The target is a DUF2493 domain-containing protein.

Target sequence: MAPFRVVIAGSRQFSDFGLLCERLDALLANKLAQGFEVVVLSGACRGADALGERYAQERGFAVERFPAEWAAFGRSAGPVRNRSMAQACDAAVVFWDGVSRGTANMVSEAQAAGKPVRVVRV

Starting binder sequence: MDLFDIILKFLEEYSGLSKEKAKKYKEEYEKGGGKASVDELQDLLFQNSSHFSFSADEKAKKAYNKIFKELMEEQKKQ

Predicted complex (target, then binder):
């Protein structure tokens, strides 16, 4: 069964699990119908990352975590982690408040890696 | 050519969307008045995108990025 590795990311203030579930169920429906095994890639932060991990748990999807390596990279730890996720993923779904620079960076890294990106404004 | 038509052509050319499926999407679009929200356009693009071999398919990457940029510009207007 082939994996479909999807980044679920977004703002640390994002708290609407119902909206997240509604959007991800619809966005992943075709891949699931095609027999892909969904794997959620998470930056392991609070907010959208945590809700994405909960979504995966409730749907029986695997989670791969990409925590920022603060000690190694300092202020670059988040962007370095986001690049790694973008390179590893097949697609990204991002819940963005229009302000978060870390979330904007995730979009930019996925775009630079040539991965489809769905931006849900929240 | 509007953004909906551009997305359908992209999906047919680079993501394997069949002409029959594209025709059905076009019929539903016209039945709805020839209008689609940015959310609907993003959903169409994302749900029907295949994996891209971006190291081997720079044309697909460039075409996708142009569509995505326009979608983000339209999203700002909301």
């Amino acid at each position: 069964m082939a994996p479909f590795r999807v980044v679920i990311a977004g703002s640390r203030q994002f708290s609407d699990f119902g909206l997240l579930c509604e959007r991800l169920d619809a966005l992943l429906a075709n891949k699931l119908a095609q027999g892909f095994e969904v794997v959620v890639l998470s930056g392991a932060c609070r907010g959208a990352d945590a809700l994405g991990e909960r979504y995966a748990q409730e749907r029986g999807f695997a989670v791969e975590r990409f925590p920022a390596e603060w000690a190694a990279f300092g202020r670059s730890a988040g962007p370095v982690r986001n690049r790694s996720m973008a390179q590893a993923c097949d697609a990204a779904v991002v819940f963005w408040d229009g302000v978060s620079r870390g979330t904007a960076n995730m979009v930019s890294e996925a775009q630079a890696a040539g991965k489809p990106v769905r931006v849900v404004r929240v | 050519m509007d953004l909906f038509d551009i997305i359908l052509k992209f999906l047919e050319e680079y993501s394997g969307l069949s002409k029959e499926k594209a025709k059905k999407y076009k019929e539903e679009y016209e039945k709805g008045g020839g209008k689609a929200s940015v959310d609907e356009l993003q959903d169409l693009l994302f749900q029907n995108s295949s994996h891209f071999s971006f190291s081997a398919d720079e044309k697909a990457k460039k075409a996708y990025n142009k569509i995505f940029k326009e979608l983000m510009e339209e999203q700002k207007k909301q």

All structures and binding effects described here are predicted by computation rather than measured in a laboratory.

## Mutant 1: D43E

Is the binder edit D43E likely to harm binding? Yes, a large loss is predicted. On the binder's third helix, E43 keeps the salt bridge that D43 makes with target R118. However, binder D39 loses its backbone hydrogen bond to R118, and binder Q47 and H51 lose their packing on target L27 and F36. The longer side chain may preserve the charge pair only by shifting its surroundings.

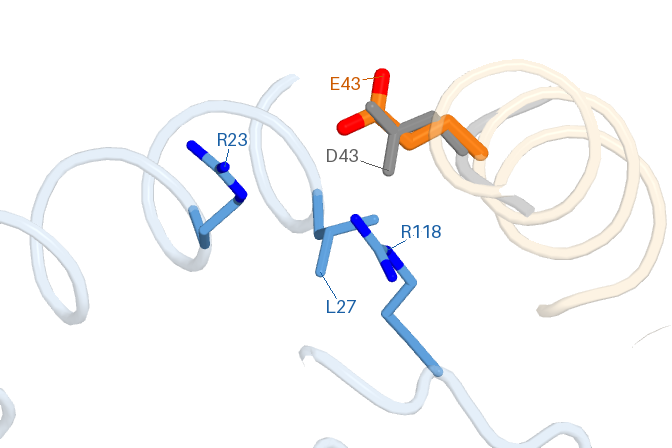
D43E near target R23, L27 and R118, with the old side chain gray, the new one orange and target residues blue. In every panel, a dashed line is a polar contact in that particular model; the discussion ignores those that don't recur across predictions.

## Mutant 2: L8I

Is L8I bad news for binding? It is predicted to be neither good nor bad. Position 8 lies in the binder's first helix, where neither leucine nor isoleucine makes steady contact with the target.

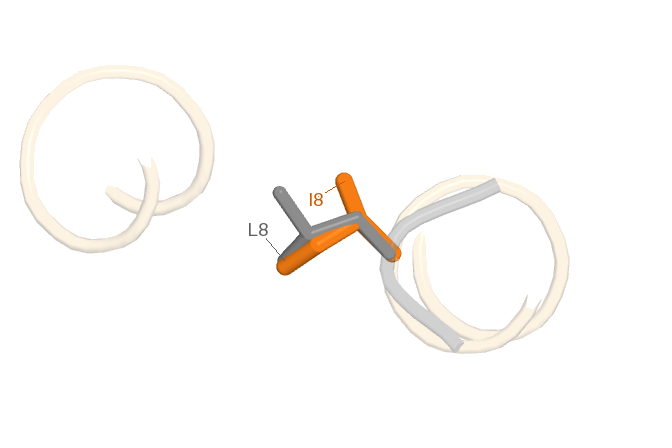
L8I, with no target residue close enough to draw.

## Mutant 3: H51N

How would H51N change the binder's engagement with the target? Predicted engagement stays about the same. H51, in the fourth helix, rests against target F36 and D90, whereas the smaller asparagine hydrogen-bonds to target K31. Binder D43 also gains a salt bridge with target R23. The gains and losses may roughly cancel.

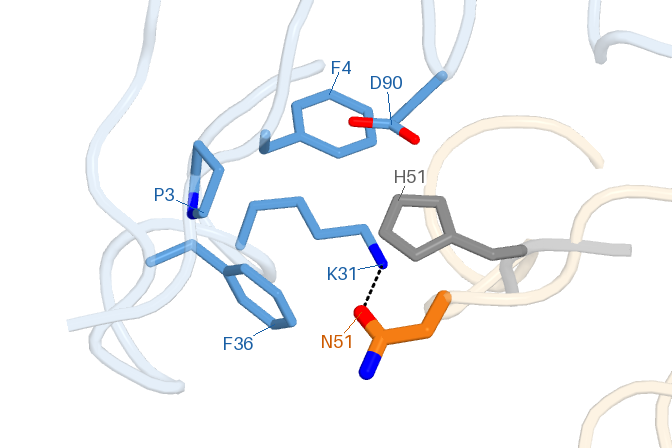
H51N with target P3, F4, K31, F36 and D90.

## Mutant 4: Q47I and F54L

Does a binder with Q47I and F54L bind better or worse than the baseline? Better, the prediction says, and this mutant becomes the baseline. In the third helix, I47 gives up glutamine's hydrogen bond to the backbone of target A26 but still packs against L27, a natural partner for a hydrophobic side chain. In the fourth helix, L54 sits against target G114 and P116, where phenylalanine touched G114 and K115. Binder H51 loses contact with target F36. A better nonpolar fit could explain the gain, but neither edit can be credited alone.

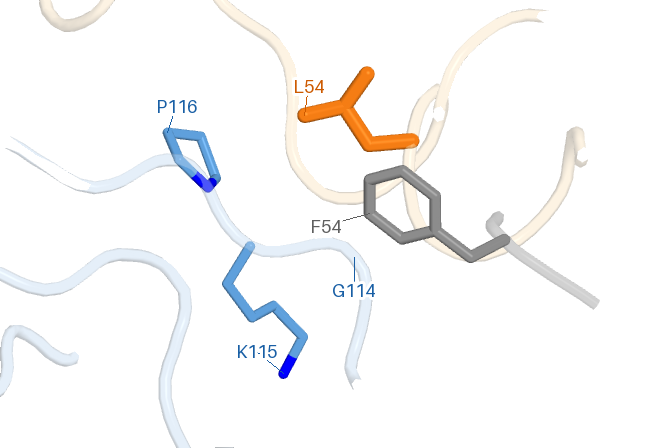
F54L with target G114, K115 and P116, the old binder overlaid on the new pose.

## Mutant 5: F46V

Does F46V affect how the binder binds? It seems to: predicted binding weakens sharply. From the third helix, the baseline's F46 reaches target L27, A91, V93, P116, V117 and R118. Valine reaches only P116 and R118. It is also hydrophobic, but apparently too short to fill this largely nonpolar pocket.

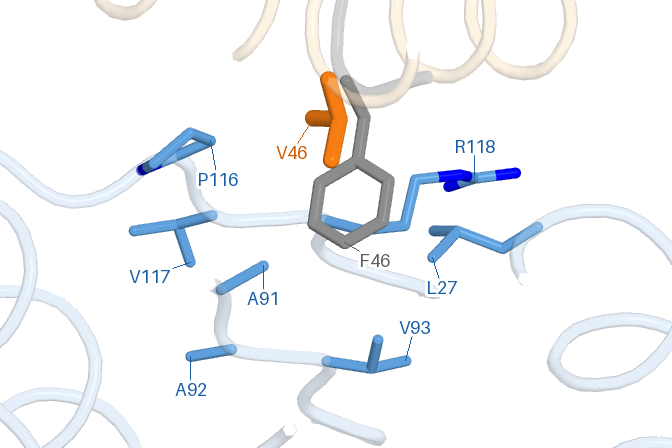
F46V with target L27, A91, A92, V93, P116, V117 and R118.

## Mutant 6: F46K and N65A

Are F46K and N65A together likely to be harmful? Yes, a large loss is predicted, and no reliable bound arrangement emerges. Lysine puts a positive charge where the ring filled a nonpolar pocket beside target R118. N65, in the fifth helix, only grazes target Q111 in the baseline. Given the F46V result, losing the ring is the likelier cause, though this pair does not separate the edits.

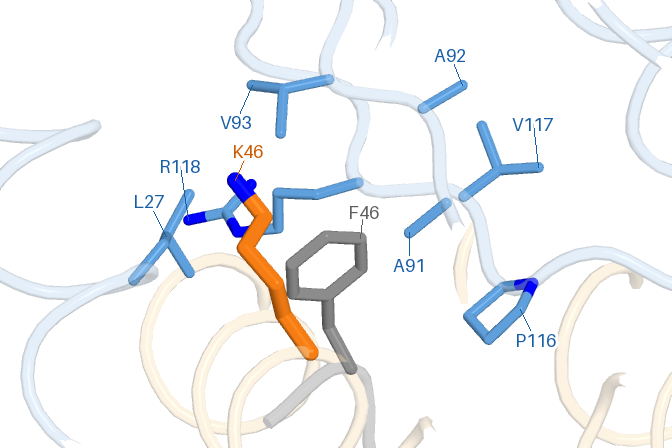
F46K overlaid on the earlier design's pose, with target L27, A91, A92, V93, P116, V117 and R118.

## Mutant 7: D43R

Would D43R be bad news for the binder? Yes, predicted binding is far worse, and the binder's placement becomes uncertain. Arginine cannot replace aspartate's salt bridge with target R118 and would probably repel that residue. Since glutamate also fares badly, this position seems to need both a negative charge and a short side chain.

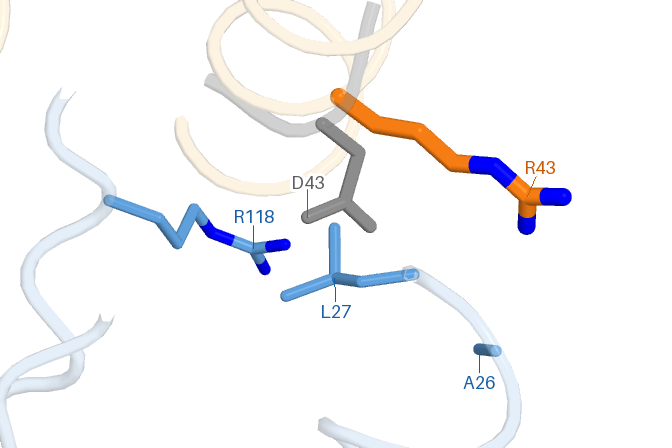
D43R with target A26, L27 and R118.

## Mutant 8: L54E and Y64I

What would L54E and Y64I do to engagement with the target? They are predicted to weaken it greatly. Charged E54 makes no steady contact, giving up leucine's packing on target G114 and P116. In the fifth helix, I64 still touches P116 but lacks the hydroxyl with which tyrosine hydrogen-bonds to the backbone of target V117. Binder F46 also loses contact with V117, and binder K61 loses its hydrogen bond to the backbone of target A112. Either edit, or both, could be loosening this stretch of the interface.

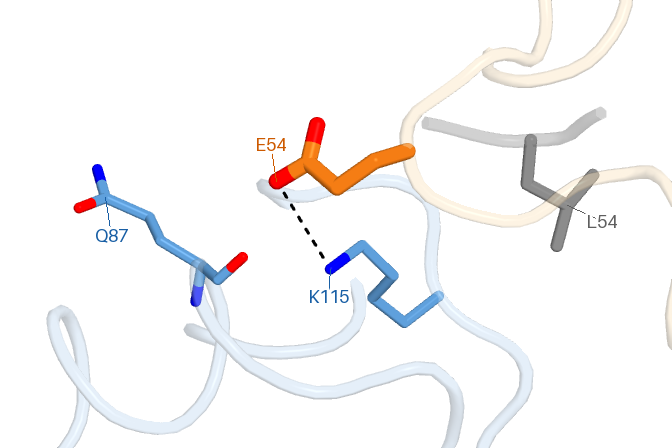
L54E with target Q87 and K115, the old binder overlaid on the new pose.

## Mutant 9: D39L and L54M

For someone choosing what to order, does the mutant with D39L and L54M bind better or worse than the baseline? Far worse in the prediction, with no dependable binding position. D39, in the third helix, holds target R118 through a salt bridge, a backbone hydrogen bond and packing, and leucine removes the charge. Methionine keeps position 54 hydrophobic, though more flexible. The lost charge is a plausible cause, but the edits are not tested separately.

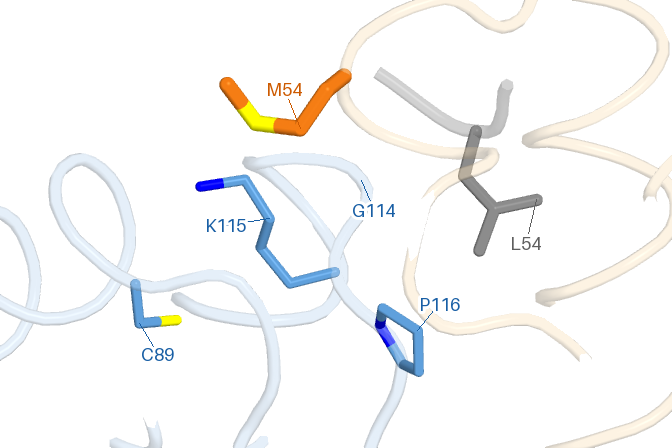
L54M overlaid on the earlier design's pose, with target C89, G114, K115 and P116.

## Mutant 10: F46W and K61I

Do F46W and K61I affect binding? Together they don't appear to in the prediction, so the baseline stays. Tryptophan keeps phenylalanine's contacts, adds target F4, V6 and A92, and hydrogen-bonds to the A92 backbone. In the fifth helix, I61 still touches target G114 but loses lysine's hydrogen bond to the A112 backbone. The pocket seems to accept a larger ring, although one edit could be masking the other's effect.

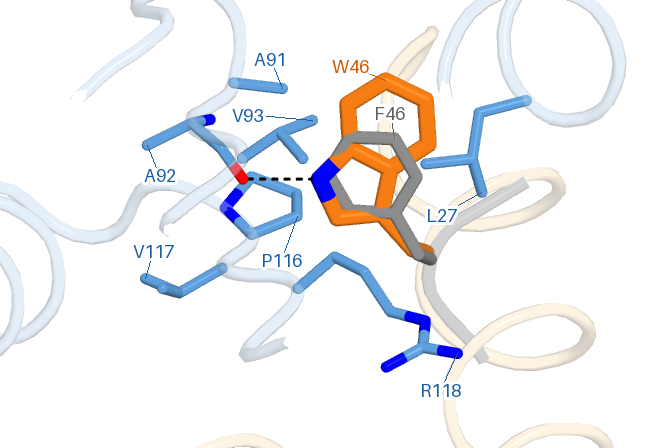
F46W with target L27, A91, A92, V93, P116, V117 and R118.

## Mutant 11: E12S

Is E12S likely to hurt binding? No, it is predicted to be neutral. The edit removes a charge from the binder's first helix, but neither side chain has a steady partner on the target.

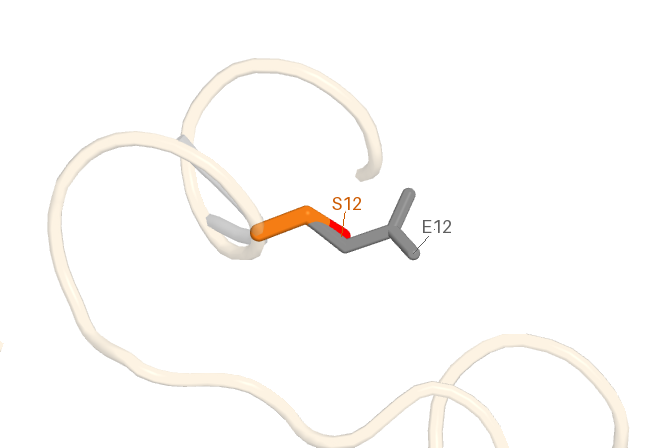
E12S, with no target residue near enough to show.

## Mutant 12: Q42G

Does Q42G spell bad news for binding? Yes, predicted binding is worse. Q42, in the third helix, lies against target R118 and hydrogen-bonds to the V119 backbone, while glycine only brushes R118. Binder Q75 loses its own hydrogen bond to that backbone too. New contacts, a salt bridge from binder D43 to target R23 and packing of binder M72 on target W96, apparently do not compensate. Glycine may also destabilize the helix.

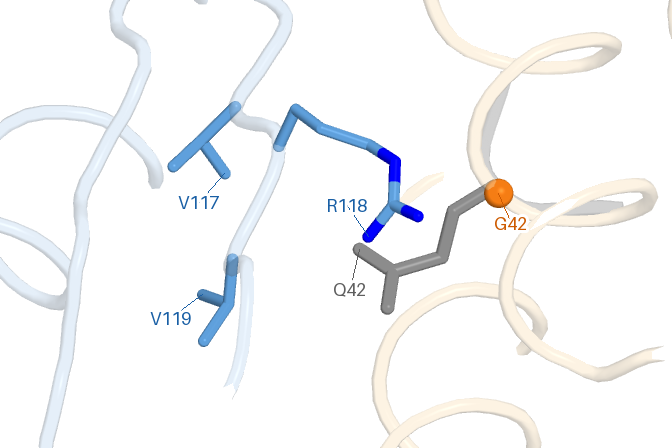
Q42G with target V117, R118 and V119.

## Mutant 13: H51A

How would H51A alter engagement? It is predicted to strengthen it, and this mutant becomes the baseline, keeping Q47I and F54L. Histidine packs against target D90 and hydrogen-bonds to it. Alanine loses that bond but nestles against both D90 and K115. Its small, helix-friendly side chain may let the fourth helix settle more comfortably on the target.

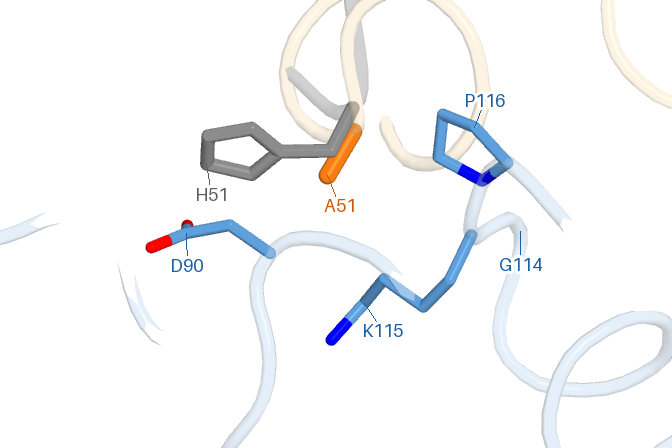
H51A with target D90, G114, K115 and P116.

## Mutant 14: G32A

If the G32A mutant were ordered, should it bind better or worse than the baseline? Neither, as predicted binding is about the same. Alanine generally suits helices better than glycine, but this position in the second helix has no steady target contact with either residue.

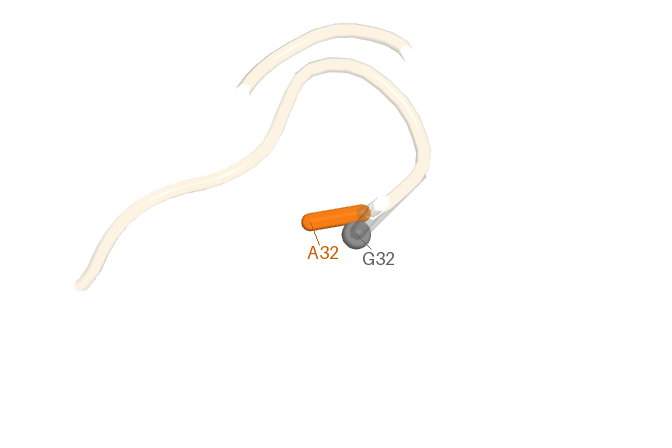
G32A, with no target residue within drawing range.

## Mutant 15: K61Y

Does K61Y make a difference to binding? The prediction suggests not. Tyrosine keeps the contact with target G114 and hydrogen-bonds to the backbone of Q111 in place of A112. One backbone bond seems to substitute for the other, so lysine's charge looks dispensable.

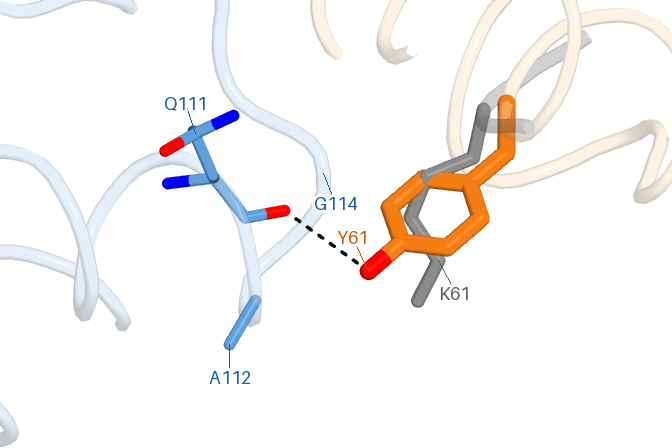
K61Y with target Q111, A112 and G114.

## Mutant 16: A51L

Is A51L likely to be harmful to binding? Yes, predicted binding drops. Leucine loses alanine's packing against target D90 and K115 and makes only glancing contact with K31. It is probably too bulky for alanine's spot and, unlike histidine or asparagine, cannot hydrogen-bond through its side chain.

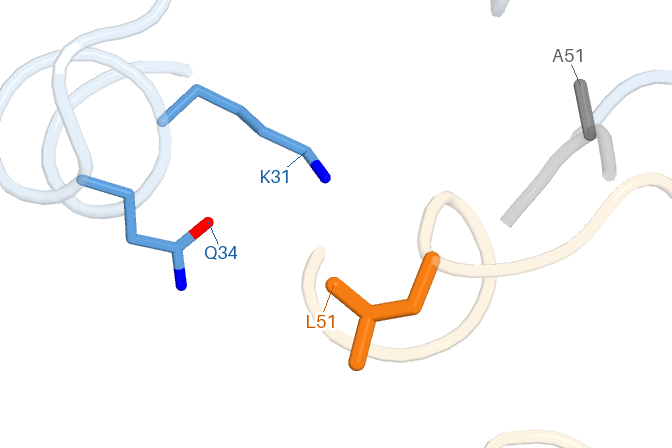
A51L with target K31 and Q34, the old binder overlaid on the new pose.

## What does this target want from a binder?

The best design overall is mutant 13, which carries Q47I, H51A and F54L. It is predicted to bind better than the starting binder, with a confidently modelled interface.

Final binder sequence: MDLFDIILKFLEEYSGLSKEKAKKYKEEYEKGGGKASVDELQDLLFINSSAFSLSADEKAKKAYNKIFKELMEEQKKQ

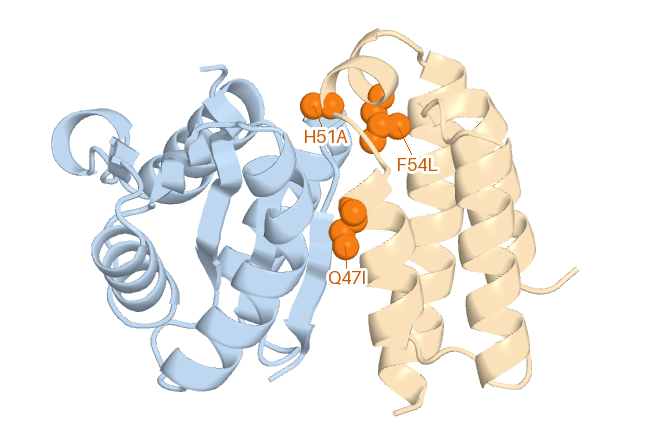
The final complex, with the target pale blue, the binder pale orange and side chains that differ from the start as orange spheres.

The predictions favor a large aromatic side chain at binder position 46, filling the pocket around target L27, A91, V93 and P116. Beside it, they favor aspartates at binder positions 39 and 43 to pair with target R118, with D39 also reaching target R23. The evidence is most direct for D43, where even glutamate is costly.

Polar side chains that bind the target's strand backbone also appear valuable: binder Q42 and Q75 at target V119, and binder Y64 at target V117. Binder F68 and M72 add nonpolar packing around V119, though neither they nor Q75 are tested by an edit. The predictions also favor a small alanine at binder position 51 and, as a pair, hydrophobic I47 and L54. Position 61 accepts tyrosine, and the edits at 8, 12 and 32 matter little.

The predictions argue against shrinking F46, lengthening D43 or reversing its charge, stripping the side chain from Q42, and putting leucine at 51. With less certainty, because the edits come in pairs, they also discourage a charge at 46 or 54 and the loss of D39's charge or Y64's hydroxyl.